# Fitting a Minibinder to a DUF1090 Protein

The surface covered by this binder is mostly helical and has three parts: a hydrophobic stretch near the target's N-terminus, a polar middle segment bearing a tyrosine, and a charged C-terminal helix. The target is a DUF1090 domain-containing protein from Gammaproteobacteria, and the sequence shown may be one domain of it. The binder has 63 residues in three helices. All structures and binding outcomes here are predicted, not measured.

Target: MKLRHSLLIFSSLLIPFTAVNADNLKGCAAKKQNIENQIQYAKQAGNTHRVQGLERALQKTNTYCNDESLNKDRLEKVSEKERKVQKRQQELNEAKSKNDSKKIEKKQKKLAEAKAELNEAKLELKR

Starting binder: MSPEEKREMRILVVDFLVEADESGKGYSEQQLLAMFRQMLDEAGMSPDDKVEAIDIFFDVQGN

Backbone model:
Amino acid sequence: MKLRHSLLIFSSLLIPFTAVNADNLKGCAAKKQNIENQIQYAKQAGNTHRVQGLERALQKTNTYCNDESLNKDRLEKVSEKERKVQKRQQELNEAKSKNDSKKIEKKQKKLAEAKAELNEAKLELKR
Amino acid sequence: MSPEEKREMRILVVDFLVEADESGKGYSEQQLLAMFRQMLDEAGMSPDDKVEAIDIFFDVQGN
Repeated sequence: MKLRHSLLIFSSLLIPFTAVNADNLKGCAAKKQNIENQIQYAKQAGNTHRVQGLERALQKTNTYCNDESLNKDRLEKVSEKERKVQKRQQELNEAKSKNDSKKIEKKQKKLAEAKAELNEAKLELKR
Repeated sequence: MSPEEKREMRILVVDFLVEADESGKGYSEQQLLAMFRQMLDEAGMSPDDKVEAIDIFFDVQGN
């Protein structure tokens, strides 16, 4: 059973004001903070193997992450996902023109997956 | 979770984050995690499945 997409879930939670000062990061700084948050969660869960991998990822991010290139890579990824959505739409249109019901269902699923990938890339761009 | 269930979970995470972004409330990652964990609890997910779902949440947020 899938989770509901209701806005009521947001209205049922109180928003703690205690986290207001911690959430102004963008780009590489936000990426570093996310890895640090994952380390904290993995430590609390006792997952030492995951902690080790995350610490290596943090070191690589500290050494190699650059805000200008990160933004360019994110913009390029959005463009790639937009082209993929367009391609999946064309494939669905072709299946519809041929009245191939099995292909129509398959192409509808592939289009939905491509749209989700595009939405994910757009979220990345705003961070 | 199965590979298909993980793909479906990733879509749900993205939809949740899009809805949160569209609200304009400016939630922190910690607030979003708390909200997401409550959704998983209300769905009655097993502890092992919740761990996997939270890993997916962080993967989406960290990319």

Each mutant is built from, and compared with, the working design, which is the highest-ranked binder up to that point. Changes are always in the binder.

## 1. Leu12→Thr

Leu12, in the binder's first helix, rests against target Leu3. With Leu12→Thr, the predicted call is that binding is flat. The threonine meets target Leu7 instead, suggesting that this hydrophobic stretch accommodates a smaller neighbor. The working design keeps leucine.

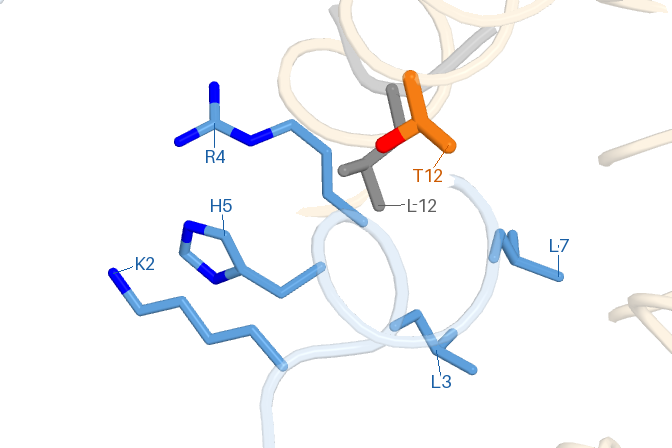
Leu12→Thr near target Leu3 and Leu7, with the old side chain gray, the new one orange and target residues blue. Dashes in these pictures mark polar contacts in a single prediction; the discussion ignores those that don't recur across predictions.

## 2. Asn63→Arg

The binder's last residue, Asn63, lies against target Glu124 and makes a backbone hydrogen bond to target Arg74. The model suggests that Asn63→Arg hinders recognition of the target. The mutant cannot be placed reliably; perhaps the long arginine fits poorly where a compact amide sat. Asparagine stays.

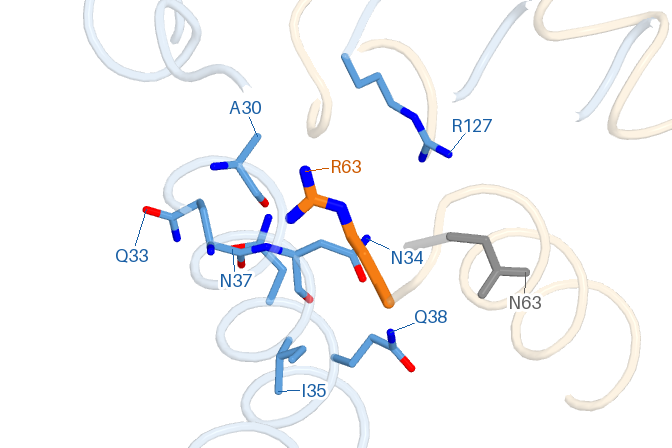
Asn63→Arg, overlaid on the earlier design's pose, with target Asn34, Gln38 and Arg127.

## 3. Asp15→Glu, Ser28→Thr, Val51→Glu, Gln61→Met

Binder Asp15 has no steady partner, while Ser28 in the loop grazes target Asp23. In the third helix, Val51 grazes target Tyr41 and Gln61 makes a backbone hydrogen bond to target Arg127. The computed reading is a probable gain in affinity.

Glu51 now lies against target Tyr41 and hydrogen-bonds to it. Thr28 meets target Ala22, Met61 leans on target Arg127, and Glu15 brushes target Ser6. Binder Gln30 also gains target Asn37, and Gly62 a backbone bond to target Lys31. Glutamate's longer, polar reach plausibly suits the tyrosine, but no one change can be credited. All four enter the working design.

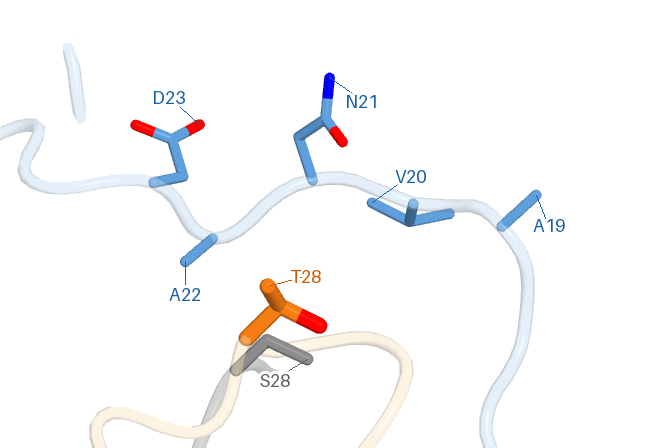
Ser28→Thr beside target Asn21, Ala22 and Asp23.

## 4. Phe16→Ile, Gly26→Tyr, Met35→Ile, Val60→Asn

Binder Phe16 has no steady contact here, and Gly26 skims target Ala22. Met35 rests on target Ile15, and Val60 on target Glu120. Predicted binding falls sharply, and no dependable arrangement emerges. Replacing a loop glycine or putting asparagine at a packing position could each be costly, but the effects cannot be separated. The set is discarded.

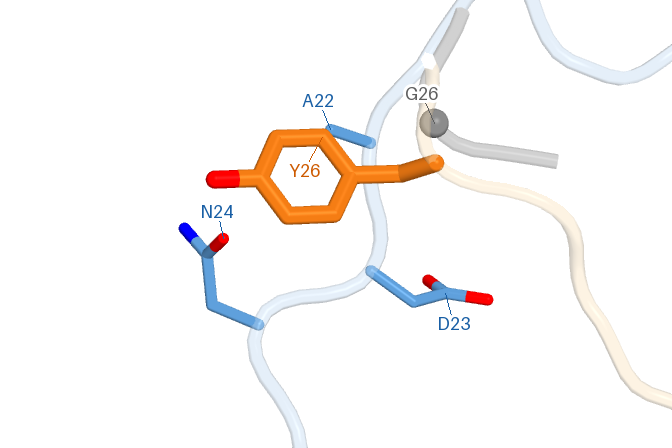
Gly26→Tyr beside target Ala22, Asp23 and Asn24.

## 5. Glu15→Phe, Met39→Val, Phe58→Trp, Asn63→Glu

Binder Glu15 brushes target Ser6, and Met39 has no steady partner. Phe58 nestles among target Asn37, Gln38 and Tyr41, with a backbone bond to target Asn34. Asn63 by now also hydrogen-bonds to target Glu120 and Glu124. The model suggests that these changes severely hinder recognition, and it finds no reliable complex. Tryptophan may crowd its site, and Glu63 would put acid beside acid. None is kept.

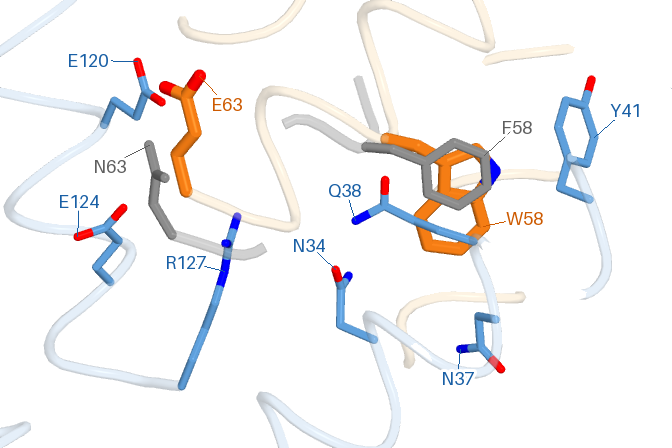
Asn63→Glu and Phe58→Trp with target Gln38, Tyr41, Glu120 and Glu124.

## 6. Glu8→Lys, Glu19→Tyr, Leu33→Ile, Asn63→Asp

Binder Glu8 has no lasting contact, Glu19 skims target Ser6 and Phe10, and Leu33 skims target Tyr41. Asn63 bonds to the target's glutamates and Arg74. The prediction is a probable large loss in affinity, with the binder's placement uncertain. Aspartate resembles asparagine in shape but trades a hydrogen-bond donor for negative charge, making it a suspect, though not an isolated one. The working design stands.

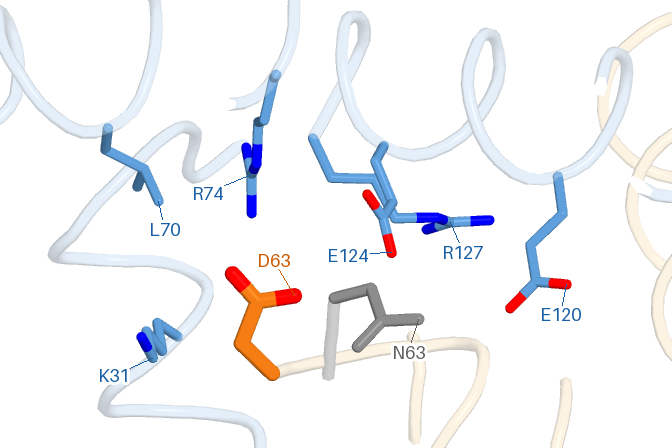
Asn63→Asp among target Arg74, Glu120 and Glu124.

## 7. Ile11→Leu, Asp21→Asn, Tyr27→Phe, Glu42→Ile

Binder Ile11 touches target Glu113 and Ala116, and Asp21 forms a salt bridge with target Lys126. Tyr27 and Glu42 lack steady partners. Predicted binding is about level.

The binder repositions. Leu11 retains only target Ala116, Asn21 gives up the salt bridge, and Ile42 stays unengaged. Meanwhile Phe27 reaches target Leu14 and Phe17, and binder Leu12 and Met35 gain contacts with target leucines. Hydrophobic gains may offset the losses. The mutant is not adopted.

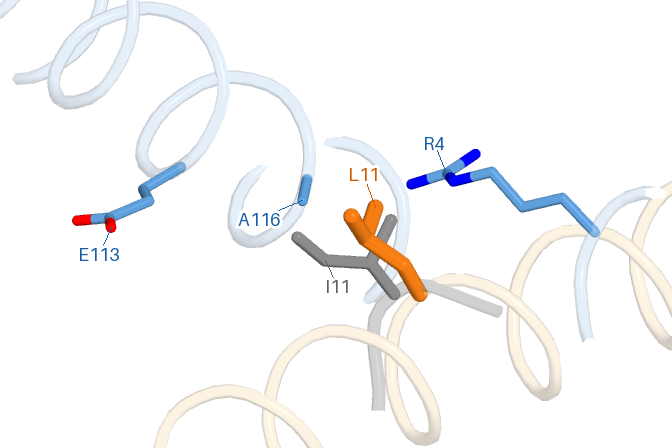
Ile11→Leu beside target Glu113 and Ala116.

## 8. Val60→Tyr

Val60, late in the binder's third helix, sits against target Glu120. The model suggests that Val60→Tyr greatly hinders recognition. No trustworthy pose remains. The aromatic ring probably needs more room than is available, and the earlier asparagine mutant is also consistent with a preference for a small nonpolar residue. Valine stays.

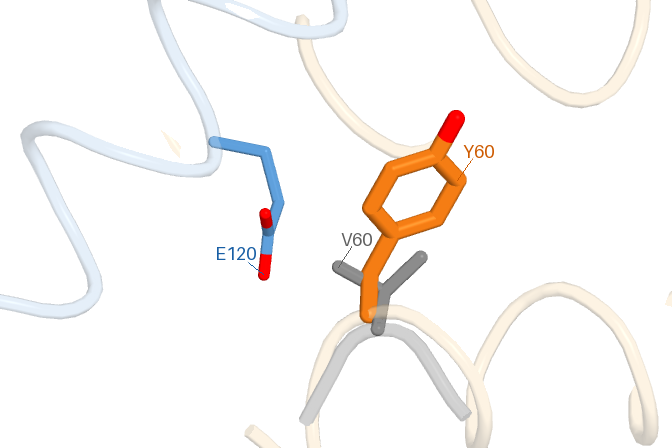
Val60→Tyr beside target Glu120.

## 9. Ile54→Trp

Ile54, also in the binder's third helix, lies against target Tyr41. The computed reading of Ile54→Trp is a probable loss in affinity. Tryptophan touches the tyrosine and even hydrogen-bonds to it, but the binder moves: its Glu51 loses target Tyr41, and its Gln30 loses packing with target Asn37. The bulky ring appears to gain its bond at its neighbors' expense. Isoleucine is retained.

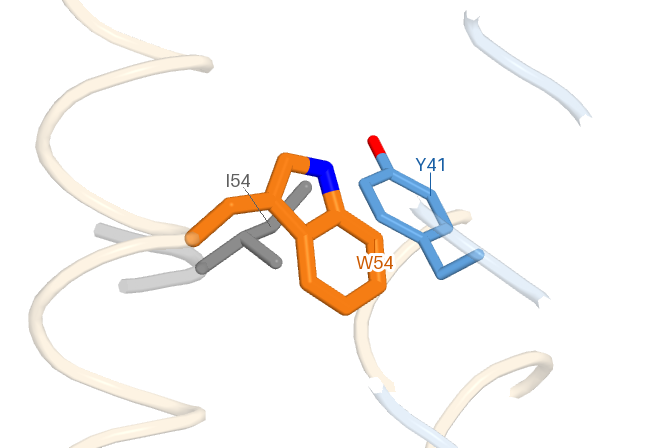
Ile54→Trp beside target Tyr41.

## 10. Gly62→Pro

Gly62 ends the binder's third helix and makes a backbone hydrogen bond to target Lys31. With Gly62→Pro, predicted binding drops steeply. The complex is no longer well defined. Proline restricts the backbone, so it likely disturbs a local shape that glycine adopts easily. Glycine stays.

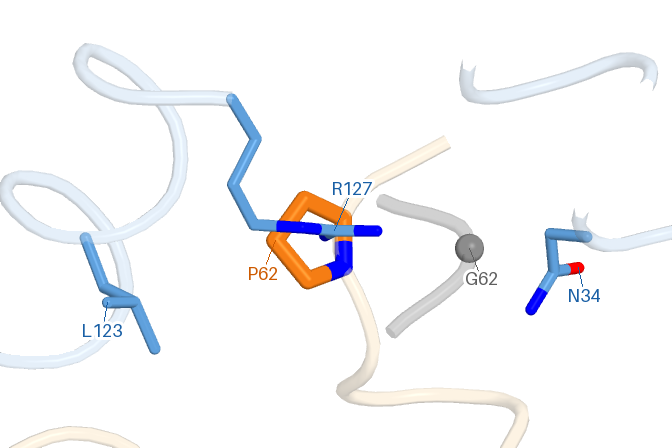
Gly62→Pro, overlaid on the earlier design's pose, with target Asn34, Leu123 and Arg127.

## 11. Leu17→Tyr

Leu17, in the binder's first helix, contacts target Leu123. The model suggests that Leu17→Tyr enhances recognition. Tyrosine keeps that contact as the binder settles differently, bringing its Leu12 onto target Leu7. Binder Val14 loses target Asn119, Thr28 loses target Ala22, and the salt bridge from Asp21 to target Lys126 breaks. A broad ring may cover the leucine better, although the contacts alone do not explain the gain. Tyr17 joins the working design.

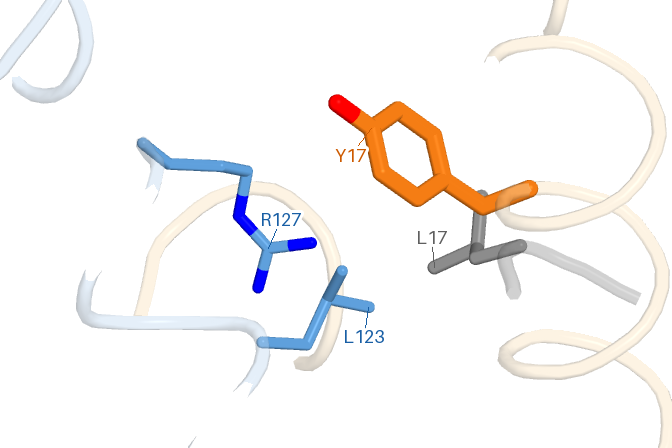
Leu17→Tyr beside target Leu123 and Arg127.

## 12. Asp55→Leu

Asp55, in the binder's third helix, forms a salt bridge with target Arg50. The prediction for Asp55→Leu is a probable gain in affinity. Leucine rests against the same arginine, while binder Arg37 loses its packing with target Tyr41. Exposed salt bridges often contribute little because water competes for both charges, and leucine may profit from arginine's hydrocarbon stem while also favoring a helix. Leu55 is carried forward.

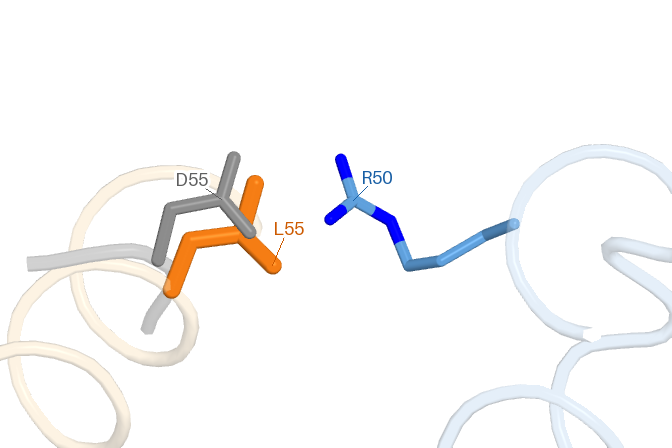
Asp55→Leu beside target Arg50.

## 13. Gly26→Asn, Gln30→Asn, Met35→Ile, Phe58→Leu

Binder Gly26 skims target Asn21, and Gln30 hydrogen-bonds to target Asn37 and Gln40. Met35 now covers target Leu14 and Phe17, while Phe58 fills its site beside target Tyr41. Predicted binding is far down, without a credible pose. Three well-engaged side chains lose reach together, which may explain the result without identifying a culprit. The set is dropped.

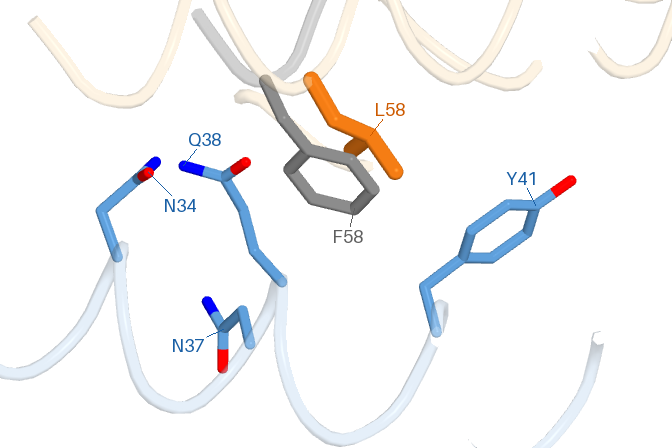
Phe58→Leu among target Asn34, Asn37, Gln38 and Tyr41.

## 14. Arg10→His

Arg10, in the binder's first helix, lies along target Glu120 and forms a salt bridge with it. The model suggests that Arg10→His strongly hinders recognition.

Histidine hydrogen-bonds to the glutamate and touches target Ala116. Binder Val14 slides from target Glu120 to Ala116 and Asn119, Tyr17 loses its contact with target Arg127, and Asp21 regains target Lys126. A short, mostly neutral side chain apparently cannot replace arginine's reach and charge. Unlike the bridge at position 55, this one seems important, and Arg10 stays.

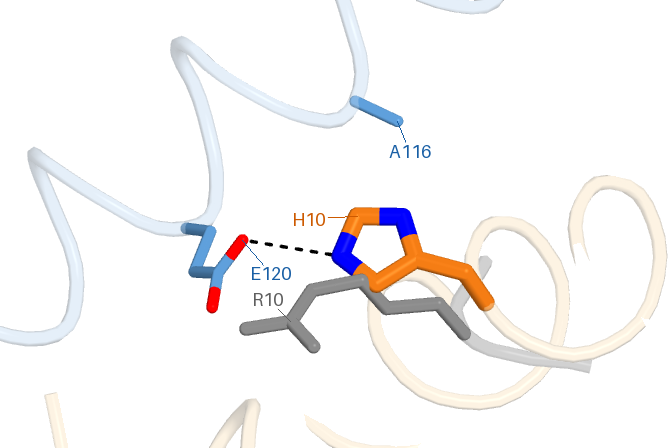
Arg10→His beside target Ala116 and Glu120.

## 15. Leu12→Arg

Binder Leu12 now touches target Leu3 and Leu7. The computed reading of Leu12→Arg is probably no real difference in affinity. Arginine finds no steady partner, the binder moves, and its Tyr27 loses target Phe17. Together with the threonine mutant, this suggests that position 12 contributes little. Leucine remains.

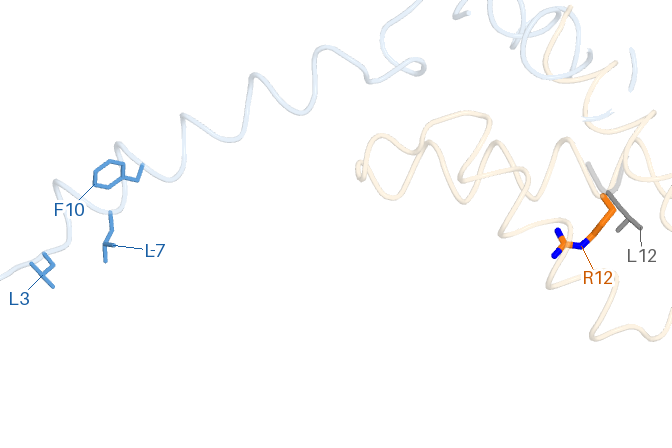
Leu12→Arg near target Leu3, Leu7 and Phe10.

## 16. Phe16→Tyr, Lys25→Tyr, Gln38→Phe, Met61→Leu

Binder Phe16 now lies against target Phe10 and Leu14. The others make only glancing contacts: Lys25 with target Ala19, Gln38 with target Leu13, and Met61 with target Asn34 and Arg127. Predicted binding is down.

Tyr16 only grazes target Leu14, and Tyr25 stays peripheral. Phe38 reaches target Phe10, and Leu61 makes a backbone bond to target Arg127, but binder Val18 loses target Leu123 and Thr28 loses target Asn21. The hydroxyl at position 16 may suit its oily surroundings poorly, though this is not isolated. None is kept.

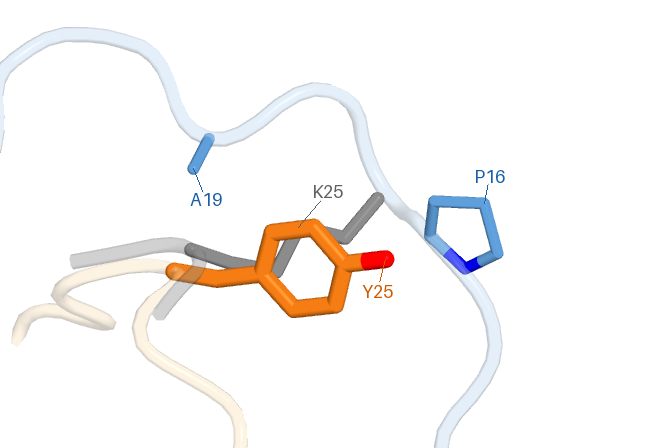
Lys25→Tyr near target Pro16 and Ala19.

## 17. Glu19→Lys, Arg37→Gly, Gly62→Asn, Asn63→Gln

Binder Glu19 touches target Leu14, and Arg37 skims target Tyr41 and Gln44. Gly62 and Asn63 make backbone bonds to target Lys31 and Arg74, with Asn63 also bonding to the glutamates. The model suggests that recognition is greatly hindered.

Lys19 and Gly37 have no steady partners. Both backbone bonds survive and Asn62 touches target Asn34, but Gln63 hydrogen-bonds to target Lys77 in place of Glu120 and Glu124. That exchange may be costly, as may a glycine within the second helix. The working design is unchanged.

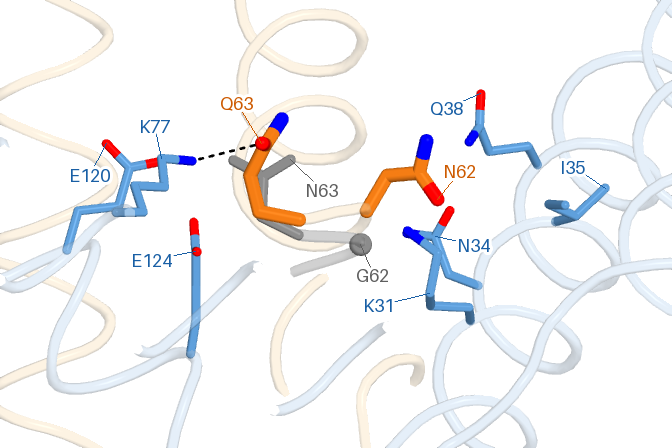
Asn63→Gln and Gly62→Asn with target Lys31, Lys77, Glu120 and Glu124.

## 18. Met9→Trp, Tyr27→Phe, Gln30→Tyr, Ile54→Thr

Binder Met9 touches target Leu3, while Tyr27 meets target Phe17 and bonds to the backbone of target Leu14. Gln30 bonds to target Asn37 and Gln40, and Ile54 contacts target Tyr41. The prediction is probably no real difference in affinity.

Trp9 disengages, and Phe27 rests against target Leu14 without the hydrogen bond. Tyr30 spreads across target Asn37, Gln40 and Tyr41 and bonds to Gln44. Thr54 retains the target tyrosine, which binder Arg37 also engages. Gains and losses seem to cancel, and the set is not adopted.

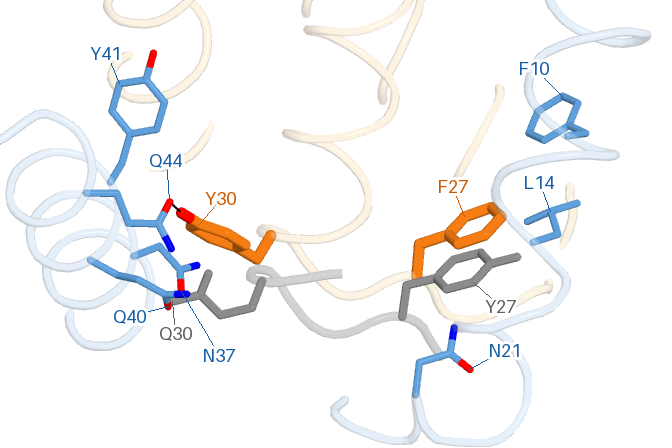
Gln30→Tyr and Tyr27→Phe with target Leu14, Asn37, Gln40, Tyr41 and Gln44.

## 19. Ala20→His, Glu29→Lys, Gln31→Tyr, Gln38→Ile

Binder Glu29 hydrogen-bonds to target Asn34 and Asn37. Ala20 skims target Leu14, Gln31 the target loop from Thr18 to Val20, and Gln38 target Leu13. Predicted binding is sharply down, with no reliable placement. Lysine cannot accept hydrogen bonds as glutamate does, and the new rings may crowd the interface, but the cause is unresolved. The set is discarded.

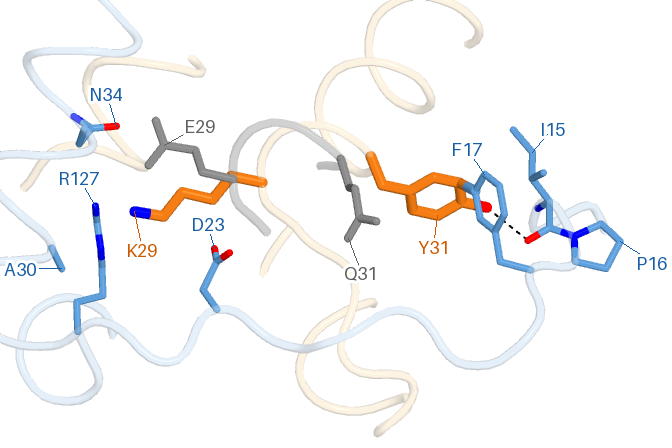
Gln31→Tyr and Glu29→Lys with target Ile15, Pro16, Phe17 and Asn34.

## What the target asks of a binder

The best design carries Asp15→Glu, Leu17→Tyr, Ser28→Thr, Val51→Glu, Asp55→Leu and Gln61→Met. It is predicted to bind far better than the start, with a confidently modelled interface.

Final binder: MSPEEKREMRILVVEFYVEADESGKGYTEQQLLAMFRQMLDEAGMSPDDKEEAILIFFDVMGN

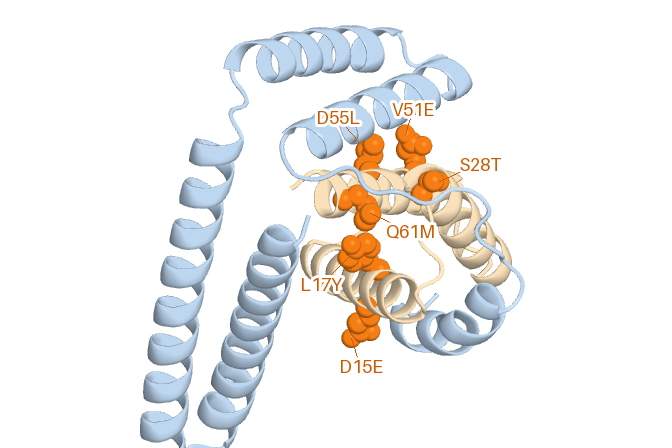
The final complex, with the target pale blue, the binder pale orange and side chains that differ from the start as orange spheres.

Along the target's C-terminal region, the predictions favor a long, positive side chain at binder position 10 for target Glu120, and tyrosine at 17 near target Leu123 and Arg127. They favor a compact binder tail of Val60, Gly62 and Asn63, with the last residue's amide bonding to target Glu120 and Glu124.

On the middle segment, they favor leucine at binder position 55 against target Arg50 and a modest side chain at 54 against target Tyr41. Binder Phe58 and Glu51 also engage that tyrosine, and Glu29 and Gln30 supply nearby hydrogen bonds, although these four are never changed alone. The same caution applies to binder Phe16, Tyr27, Met35 and Met39, which cover the target's hydrophobic stretch. Position 12 appears tolerant.

The predictions argue against histidine at binder position 10, bulky rings at 54 or 60, proline at 62, and arginine at 63. Less directly, they disfavor an acid or glutamine at 63.